The binder covers a largely nonpolar surface on a cache domain-containing protein from Campylobacter, where an exposed strand lies beside helices and loops. This 67-residue minibinder lays one of its own strands along the target's and rests a helix on the neighbouring side chains. The structures and effects on binding described here are all computed, not measured.

Target sequence: MSVFLLWLFAITKRANHKKYFDFNSELMASSLENERLNALAISILLSKSIKNCYVTQNHEICMNAAKEFIGIIGHIPKYKDVNIHMHNADVISLARSWDDTKFGDNLSGFRYMLNDIKNNMQSLSGIEVGRCGMFIRGISPIFFENKFMGSLEVMLNFSALDDVAKKSLYIKPKYIKCKFTAKFTEI

Starting binder: LSKHPKKVRVKYKNPKGEVLIELEIPNQLPLSDPEDLAFFEKAFDNLRKFLDRALGIKGTNEITDVK

Predicted structure:
Amino acid sequence: MSVFLLWLFAITKRANHKKYFDFNSELMASSLENERLNALAISILLSKSIKNCYVTQNHEICMNAAKEFIGIIGHIPKYKDVNIHMHNADVISLARSWDDTKFGDNLSGFRYMLNDIKNNMQSLSGIEVGRCGMFIRGISPIFFENKFMGSLEVMLNFSALDDVAKKSLYIKPKYIKCKFTAKFTEI
Amino acid sequence: LSKHPKKVRVKYKNPKGEVLIELEIPNQLPLSDPEDLAFFEKAFDNLRKFLDRALGIKGTNEITDVK
């Protein structure tokens, strides 16, 4: 019997009051999953529309492309704070949309999601924690002439869920099992 | 919690200790480094505050290694 089914069984034996907590927690978990999929989808679409940054390996070109993408995505209000990070094939930072002065550092010692992309050449998504905090991330490989050139990372802030949180003001949420990982996700 | 977990599991609990949300989160931070431990603690405290606001409660995080 799955852990989820056991959990639902326990809730049924408690008061109806506890059912509302479980519903709110399930709604939040579903909303987190939706944002993960949105981050993944955005990264895939952007990865098909960018080459010059990765071909040139030029920070200024990469930074200008990242700012253009931010402007396009930011027309959706909940994504006005989206961040983009671009990395080359050696897992070295090309551009950070939030800090024009920080690039050129080697990320392979600690960005395990990026190492996974380098090894498997497939998009992935999840929540990853680092020095800048936590973001819901979608990451896609970049190819030019069938050669792996690096990766493009879309970072969604948890504030993108603020509308769901306001709408989810329930009297009695319960818990739900919710999993976000660095992942070889089936879409 | 090990000194450099590659991935952690966070269980967000209500005041009664019941697990409401469970996440597996890849981790960039070597927890043996005091500055990186501070970044880690801050990030999970911010996650807790977000979940507190979203669910209208005052919860706690339990964080363990994922093997």
């Amino acid at each position: 019997m799955s852990v989820f089914l056991l959990w639902l069984f326990a809730i049924t034996k408690r008061a109806n009051h506890k059912k509302y907590f479980d519903f709110n927690s399930e709604l939040m978990a579903s909303s987190l999953e939706n944002e993960r999929l949105n981050a993944l989808a955005i990264s895939i679409l952007l990865s098909k529309s960018i080459k010059n940054c990765y071909v040139t390996q030029n920070h200024e070109i990469c930074m200008n492309a990242a700012k253009e993408f931010i402007g396009i995505i930011g027309h959706i209000p909940k994504y006005k704070d989206v961040n983009i990070h671009m990395h080359n094939a050696d897992v070295i930072s090309l551009a950070r949309s939030w800090d024009d002065t920080k690039f050129g550092d080697n990320l392979s010692g600690f960005r395990y999601m990026l190492n996974d992309i380098k090894n498997n050449m497939q998009s992935l998504s999840g929540i990853e924690v680092g020095r800048c905090g936590m973001f819901i991330r979608g990451i896609s490989p970049i190819f030019f002439e069938n050669k792996f050139m690096g990766s493009l990372e879309v970072m969604l802030n948890f504030s993108a869920l603020d509308d769901v949180a306001k709408k989810s003001l329930y009297i009695k949420p319960k818990y739900i099992k919710c999993k976000f990982t660095a992942k070889f996700t089936e879409i | 919690l090990s000194k450099h977990p590659k991935k952690v599991r966070v269980k967000y609990k209500n005041p009664k200790g019941e697990v409401l949300i469970e996440l597996e989160i890849p981790n960039q931070l070597p927890l043996s480094d005091p500055e990186d431990l501070a970044f880690f603690e801050k990030a999970f405290d911010n996650l807790r505050k977000f979940l507190d606001r979203a669910l209208g409660i005052k919860g706690t995080n339990e964080i363990t290694d994922v093997k």

The starting binder is the first baseline, and each variant is made from and compared with the best design so far.

## Variant 1: L47D

With L47D, predicted affinity falls sharply. Leu47, on the binder's helix, packs against the target's Met134 and Phe158, whereas the aspartate variant has no reliable placement on the target. Burying a carboxylate among these nonpolar side chains is probably too costly.

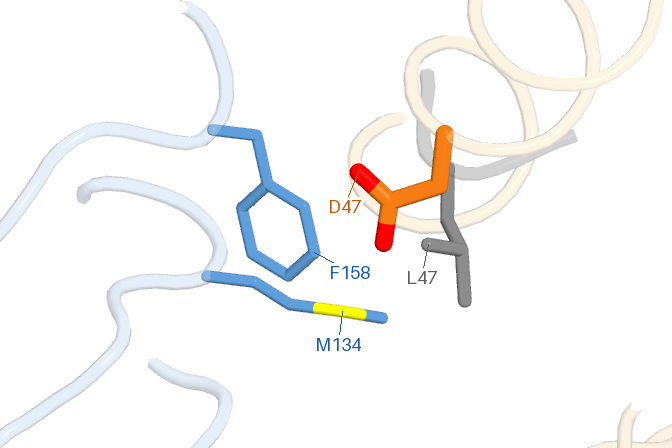
L47D overlaid on the baseline pose near Met134 and Phe158, with the old side chain in gray, the new one in orange and target residues in blue. Here and below, any dashes link polar atoms that lie close in one sampled model; only those that persist from model to model count as bonds in the text.

## Variant 2: N14F

N14F scores far below the baseline. Asn14 sits in a binder loop without steady target contact, and the variant's binding mode is uncertain. The contacts do not explain the loss, though the loop may need asparagine to hold its shape.

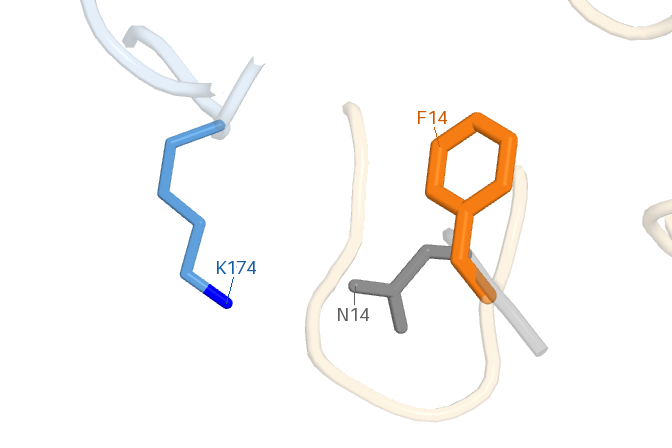
N14F overlaid on the baseline pose, with the target's Lys174.

## Variant 3: L23P+E24Y

L23P+E24Y is predicted to weaken binding. Both positions lie in the binder's second strand, where Leu23 grazes the target's Ile127 and Glu24 has no consistent partner. No dependable complex emerges. Proline lacks a backbone NH and could disrupt the strand, but its effect cannot be separated from the tyrosine's.

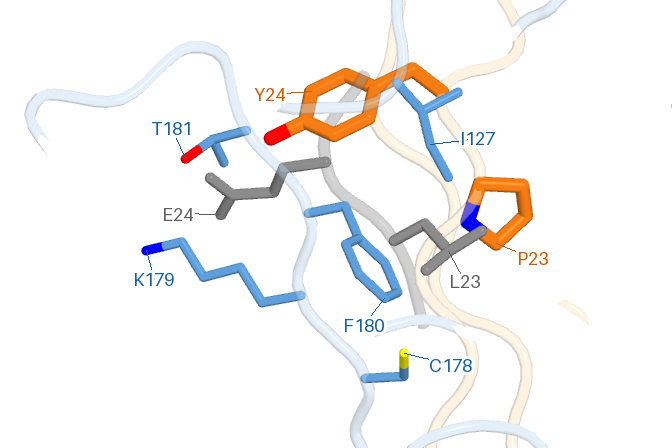
L23P+E24Y overlaid on the baseline pose, with the target's Ile127 and Cys178 through Thr181.

## Variant 4: L51A

L51A is expected to reduce affinity greatly. Leu51, in the binder's helix, only brushes the target's Met28, yet with alanine the binder has no convincing docked position. Removing this much nonpolar bulk may leave a gap at the interface or in the binder's own core.

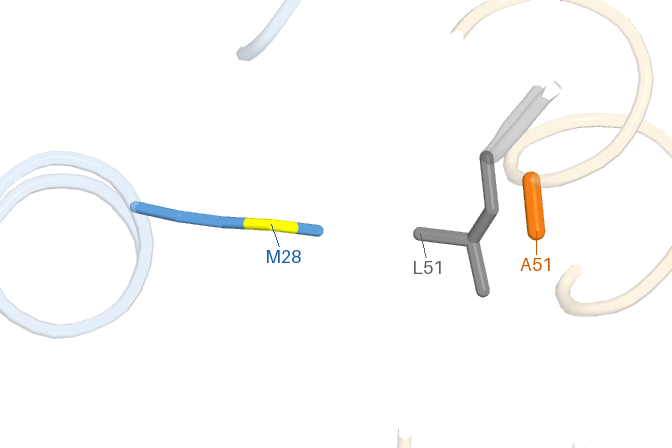
L51A beside the target's Met28.

## Variant 5: E22K+L23R

Predicted affinity falls with E22K+L23R. In the binder's second strand, Glu22 makes no lasting target contact and Leu23 lightly touches the target's Ile127; the variant's placement is unresolved. Both variants that remove Leu23 lose ground, which hints that a nonpolar strand residue suits this spot, although each carries a second replacement.

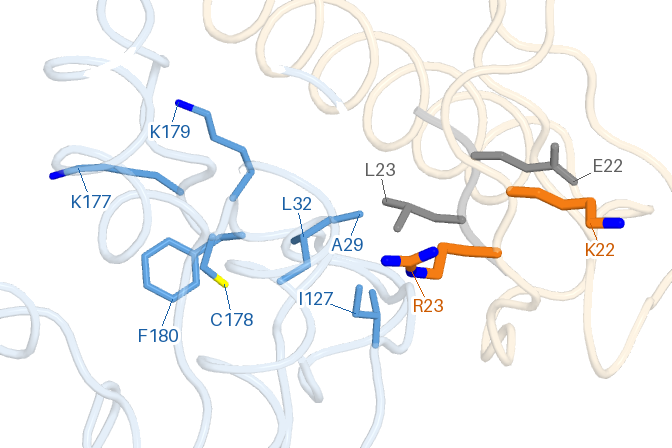
E22K+L23R with nearby target residues, including Ala29, Leu32, Ile127 and Lys177.

## Variant 6: L20Y

L20Y is predicted to weaken binding substantially. Leu20, in the same binder strand, makes only glancing contact with the target's Ser25, and the tyrosine variant cannot be placed with confidence. The larger ring may be hard to accommodate, but so light a contact says little about the cause.

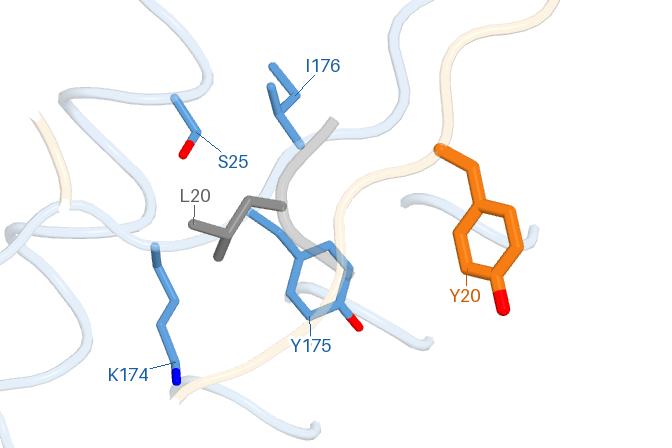
L20Y overlaid on the baseline pose, with the target's Ser25, Lys174, Tyr175 and Ile176.

## Variant 7: I25Y

The I25Y variant scores below the baseline. The binder's Ile25 nestles against the target's Ile127, Glu128, Val129 and Met134, right where the strands pair. Tyrosine leaves the binding mode in doubt. Isoleucine's compact, branched shape favors a strand and probably fits this site better than a long aromatic side chain.

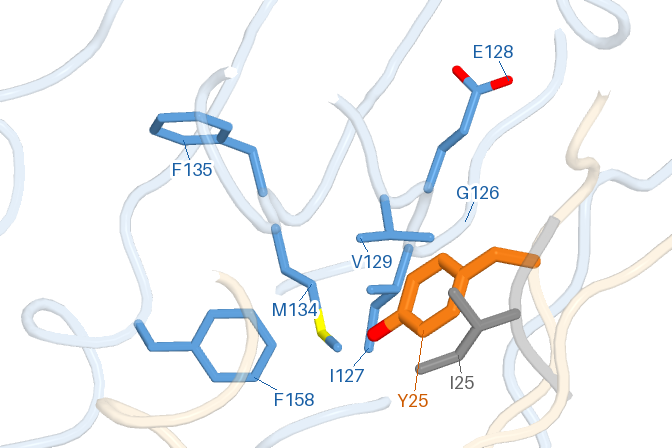
I25Y overlaid on the baseline pose, with target residues including Ile127, Glu128, Val129 and Met134.

## Variant 8: L51F

Predicted affinity rises with L51F. Where the binder's Leu51 only skims the target's Met28, Phe51 packs against both Met28 and Leu32, and the binder shifts on the target. Together with the alanine result, this suggests a nonpolar space that a phenyl ring fills more fully than the smaller side chains. L51F is carried forward into the new baseline.

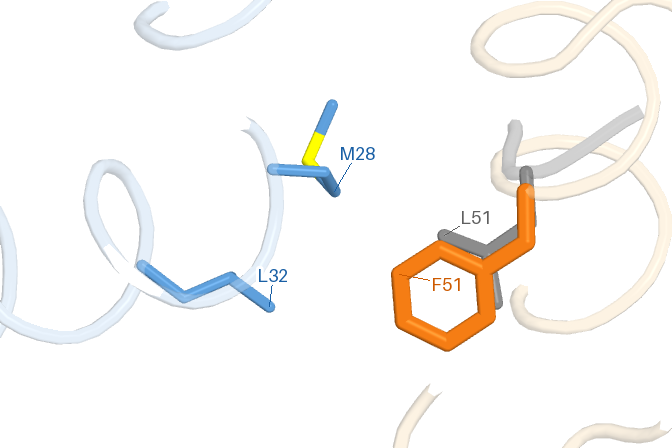
L51F with the target's Met28 and Leu32.

## Variant 9: A43S

A43S scores well below the new baseline. Ala43, on the binder's helix, lies against the target's Gly133 and Met134, while the serine variant finds no trustworthy fit. Serine is only a little larger, so the likely problem is a hydroxyl in a tight spot without a hydrogen-bond partner; it also favors a helix less than alanine does.

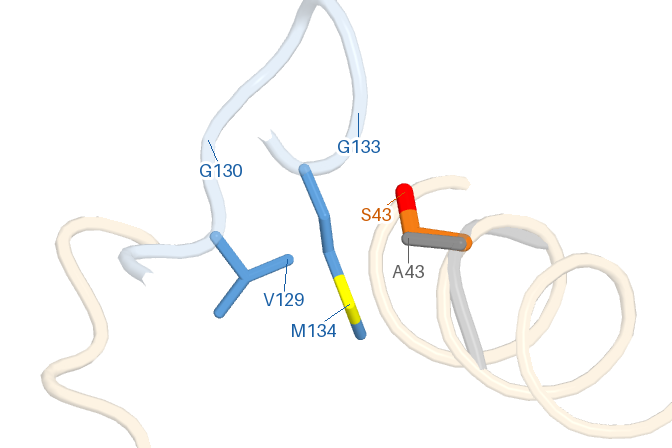
A43S overlaid on the baseline pose, with the target's Val129, Gly130, Gly133 and Met134.

## Variant 10: E18A+I57E

A large drop in affinity is expected for E18A+I57E. Both are binder loop positions. Glu18 forms a salt bridge with the target's Lys18 in the starting design but has no steady partner in this baseline, while Ile57 rests on the target's Phe21. The variant's placement is unreliable. Putting a charge against that ring is a plausible cause, though neither replacement is tested alone.

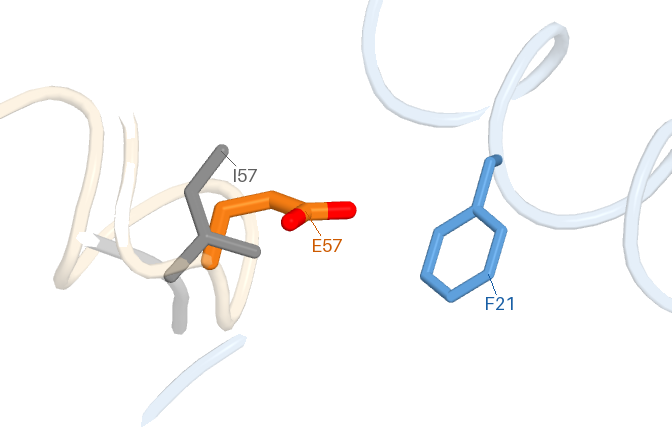
I57E next to the target's Phe21.

## Variant 11: F50I

With F50I, predicted affinity falls steeply. Phe50 reaches from the binder's helix to the target's Met28, Phe158 and Leu161, and no well-defined complex is obtained with isoleucine. Being nonpolar is apparently not enough here, since the shorter, branched side chain probably cannot span the patch as a flat ring does.

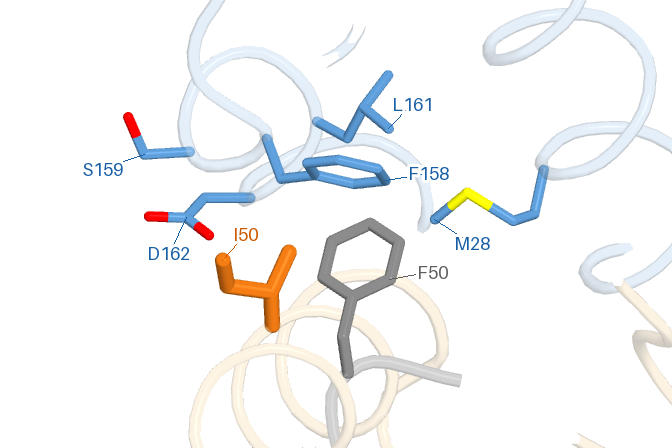
F50I with target residues including Met28, Phe158 and Leu161.

## Variant 12: I25M+L29Y

I25M+L29Y is expected to reduce affinity markedly. The binder's Ile25 sits on the target's Ile127, Glu128, Val129 and Met134, and its loop residue Leu29 lies over Gly130 and Arg131. How the variant would dock is unclear. The result agrees with I25Y in suggesting that isoleucine's shape matters, but the bulkier Tyr29 could also be responsible.

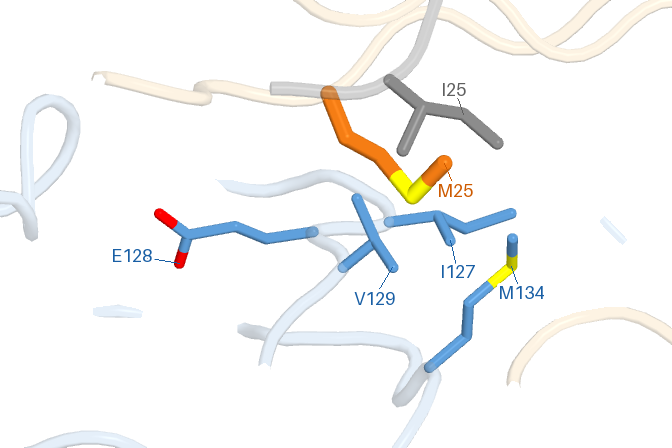
I25M overlaid on the baseline pose, with the target's Ile127, Glu128, Val129 and Met134.

## Variant 13: F39M+F51W

F39M+F51W scores far below the baseline. On the binder's helix, Met39 keeps Phe39's packing against the target's Arg131, but Trp51 only grazes Met28 and lacks Phe51's contact with Leu32. The binder moves, its Ala43 loses contact with the target's Met134, and its Gln28 gains a hydrogen bond to Glu128. Tryptophan may be too large for the space phenylalanine fills, though a contribution from Met39 cannot be excluded.

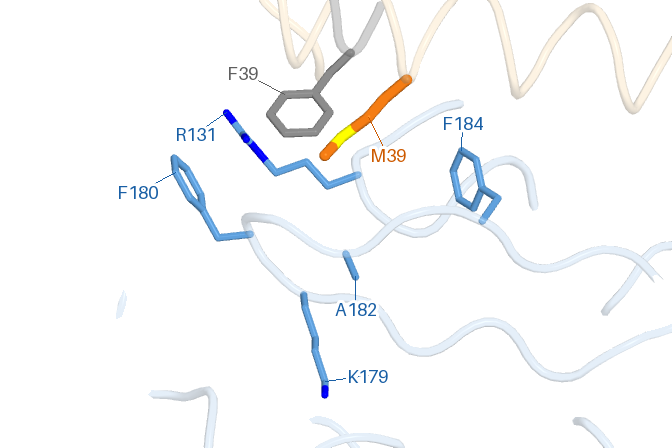
F39M with target residues including Arg131, Phe180 and Phe184.

## Variant 14: F39N+K42L

F39N+K42L is predicted to strengthen binding greatly. Whereas the binder's Phe39 simply leans on the target's Arg131, Asn39 hydrogen-bonds to the backbone of Arg131 and Ile176 and packs against Tyr175 and Ile176. One helical turn along, Lys42 has no steady contact, but Leu42 meets the target's Pro173 and Tyr175.

Elsewhere, the binder's Leu23 gains packing with Leu32, its Glu35 with Ile176, and its Gln28 a hydrogen bond to Glu128. The pair appears to recruit another target loop, with an amide satisfying backbone groups that phenylalanine or methionine cannot and a leucine covering nearby rings. Their separate shares are unknown, and both join the baseline.

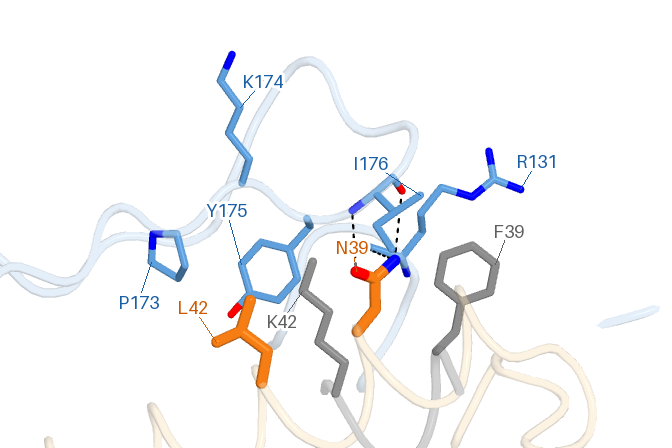
F39N+K42L with the target's Arg131 and Pro173 through Ile176.

## Variant 15: P26Y

P26Y is expected to enhance affinity. In the binder's second strand, Pro26 packs against the target's Met113 and Glu128 and makes a backbone hydrogen bond with Val129. Tyr26 keeps these contacts and adds a backbone bond with Ile127, while the binder's Lys6 gains a salt bridge with the target's Asp116. The benefit may come from the backbone NH that proline lacks, which lets the strand pairing extend, more than from the ring itself. This replacement is kept.

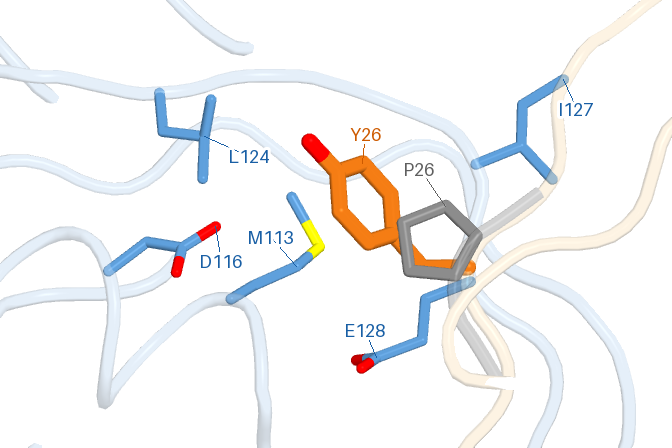
P26Y with the target's Met113, Asp116, Leu124, Ile127 and Glu128.

## The resulting design

The best design overall carries P26Y+F39N+K42L+L51F. Its predicted affinity is far above that of the starting binder, and its interface is modelled with confidence.

Final binder: LSKHPKKVRVKYKNPKGEVLIELEIYNQLPLSDPEDLANFELAFDNLRKFFDRALGIKGTNEITDVK

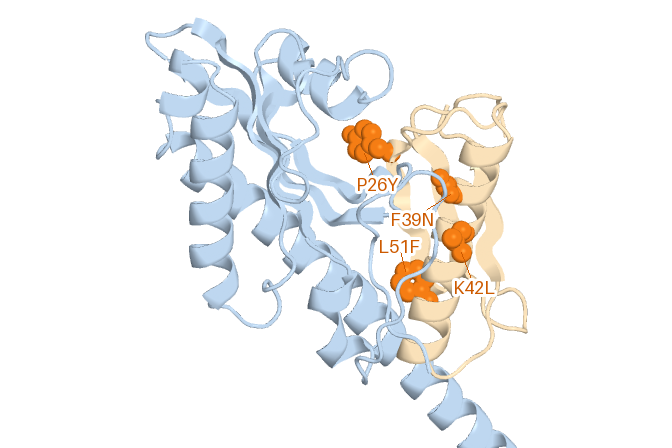
The final complex, with the target in pale blue, the binder in pale orange and side chains that differ from the start as orange spheres.

## What this target wants

The predictions favor a binder strand that pairs with the target's Ile127 and Val129, with isoleucine at binder position 25 and a residue able to donate a backbone hydrogen bond at 26. The adjoining Gln28 adds bonds to the target's Glu128 and Val129.

Along the binder's helix, they favor nonpolar side chains matched in size to their sites: alanine at 43, leucine at 47 against the target's Met134 and Phe158, and phenylalanines at 50 and 51 over the patch around Met28, Leu32 and Leu161. Asn39 and Leu42 are favored as a pair, offering hydrogen bonds and nonpolar cover to the target loop around Tyr175.

The predictions argue against polar or charged groups at binder positions 43 and 47, smaller side chains at 50 and 51, and tyrosine at 20 or 25. Evidence from paired replacements also warns, less firmly, against tryptophan at 51, proline or arginine at 23, and glutamate at 57. Even a residue with no steady target contact, such as the binder's Asn14, may not be free to change.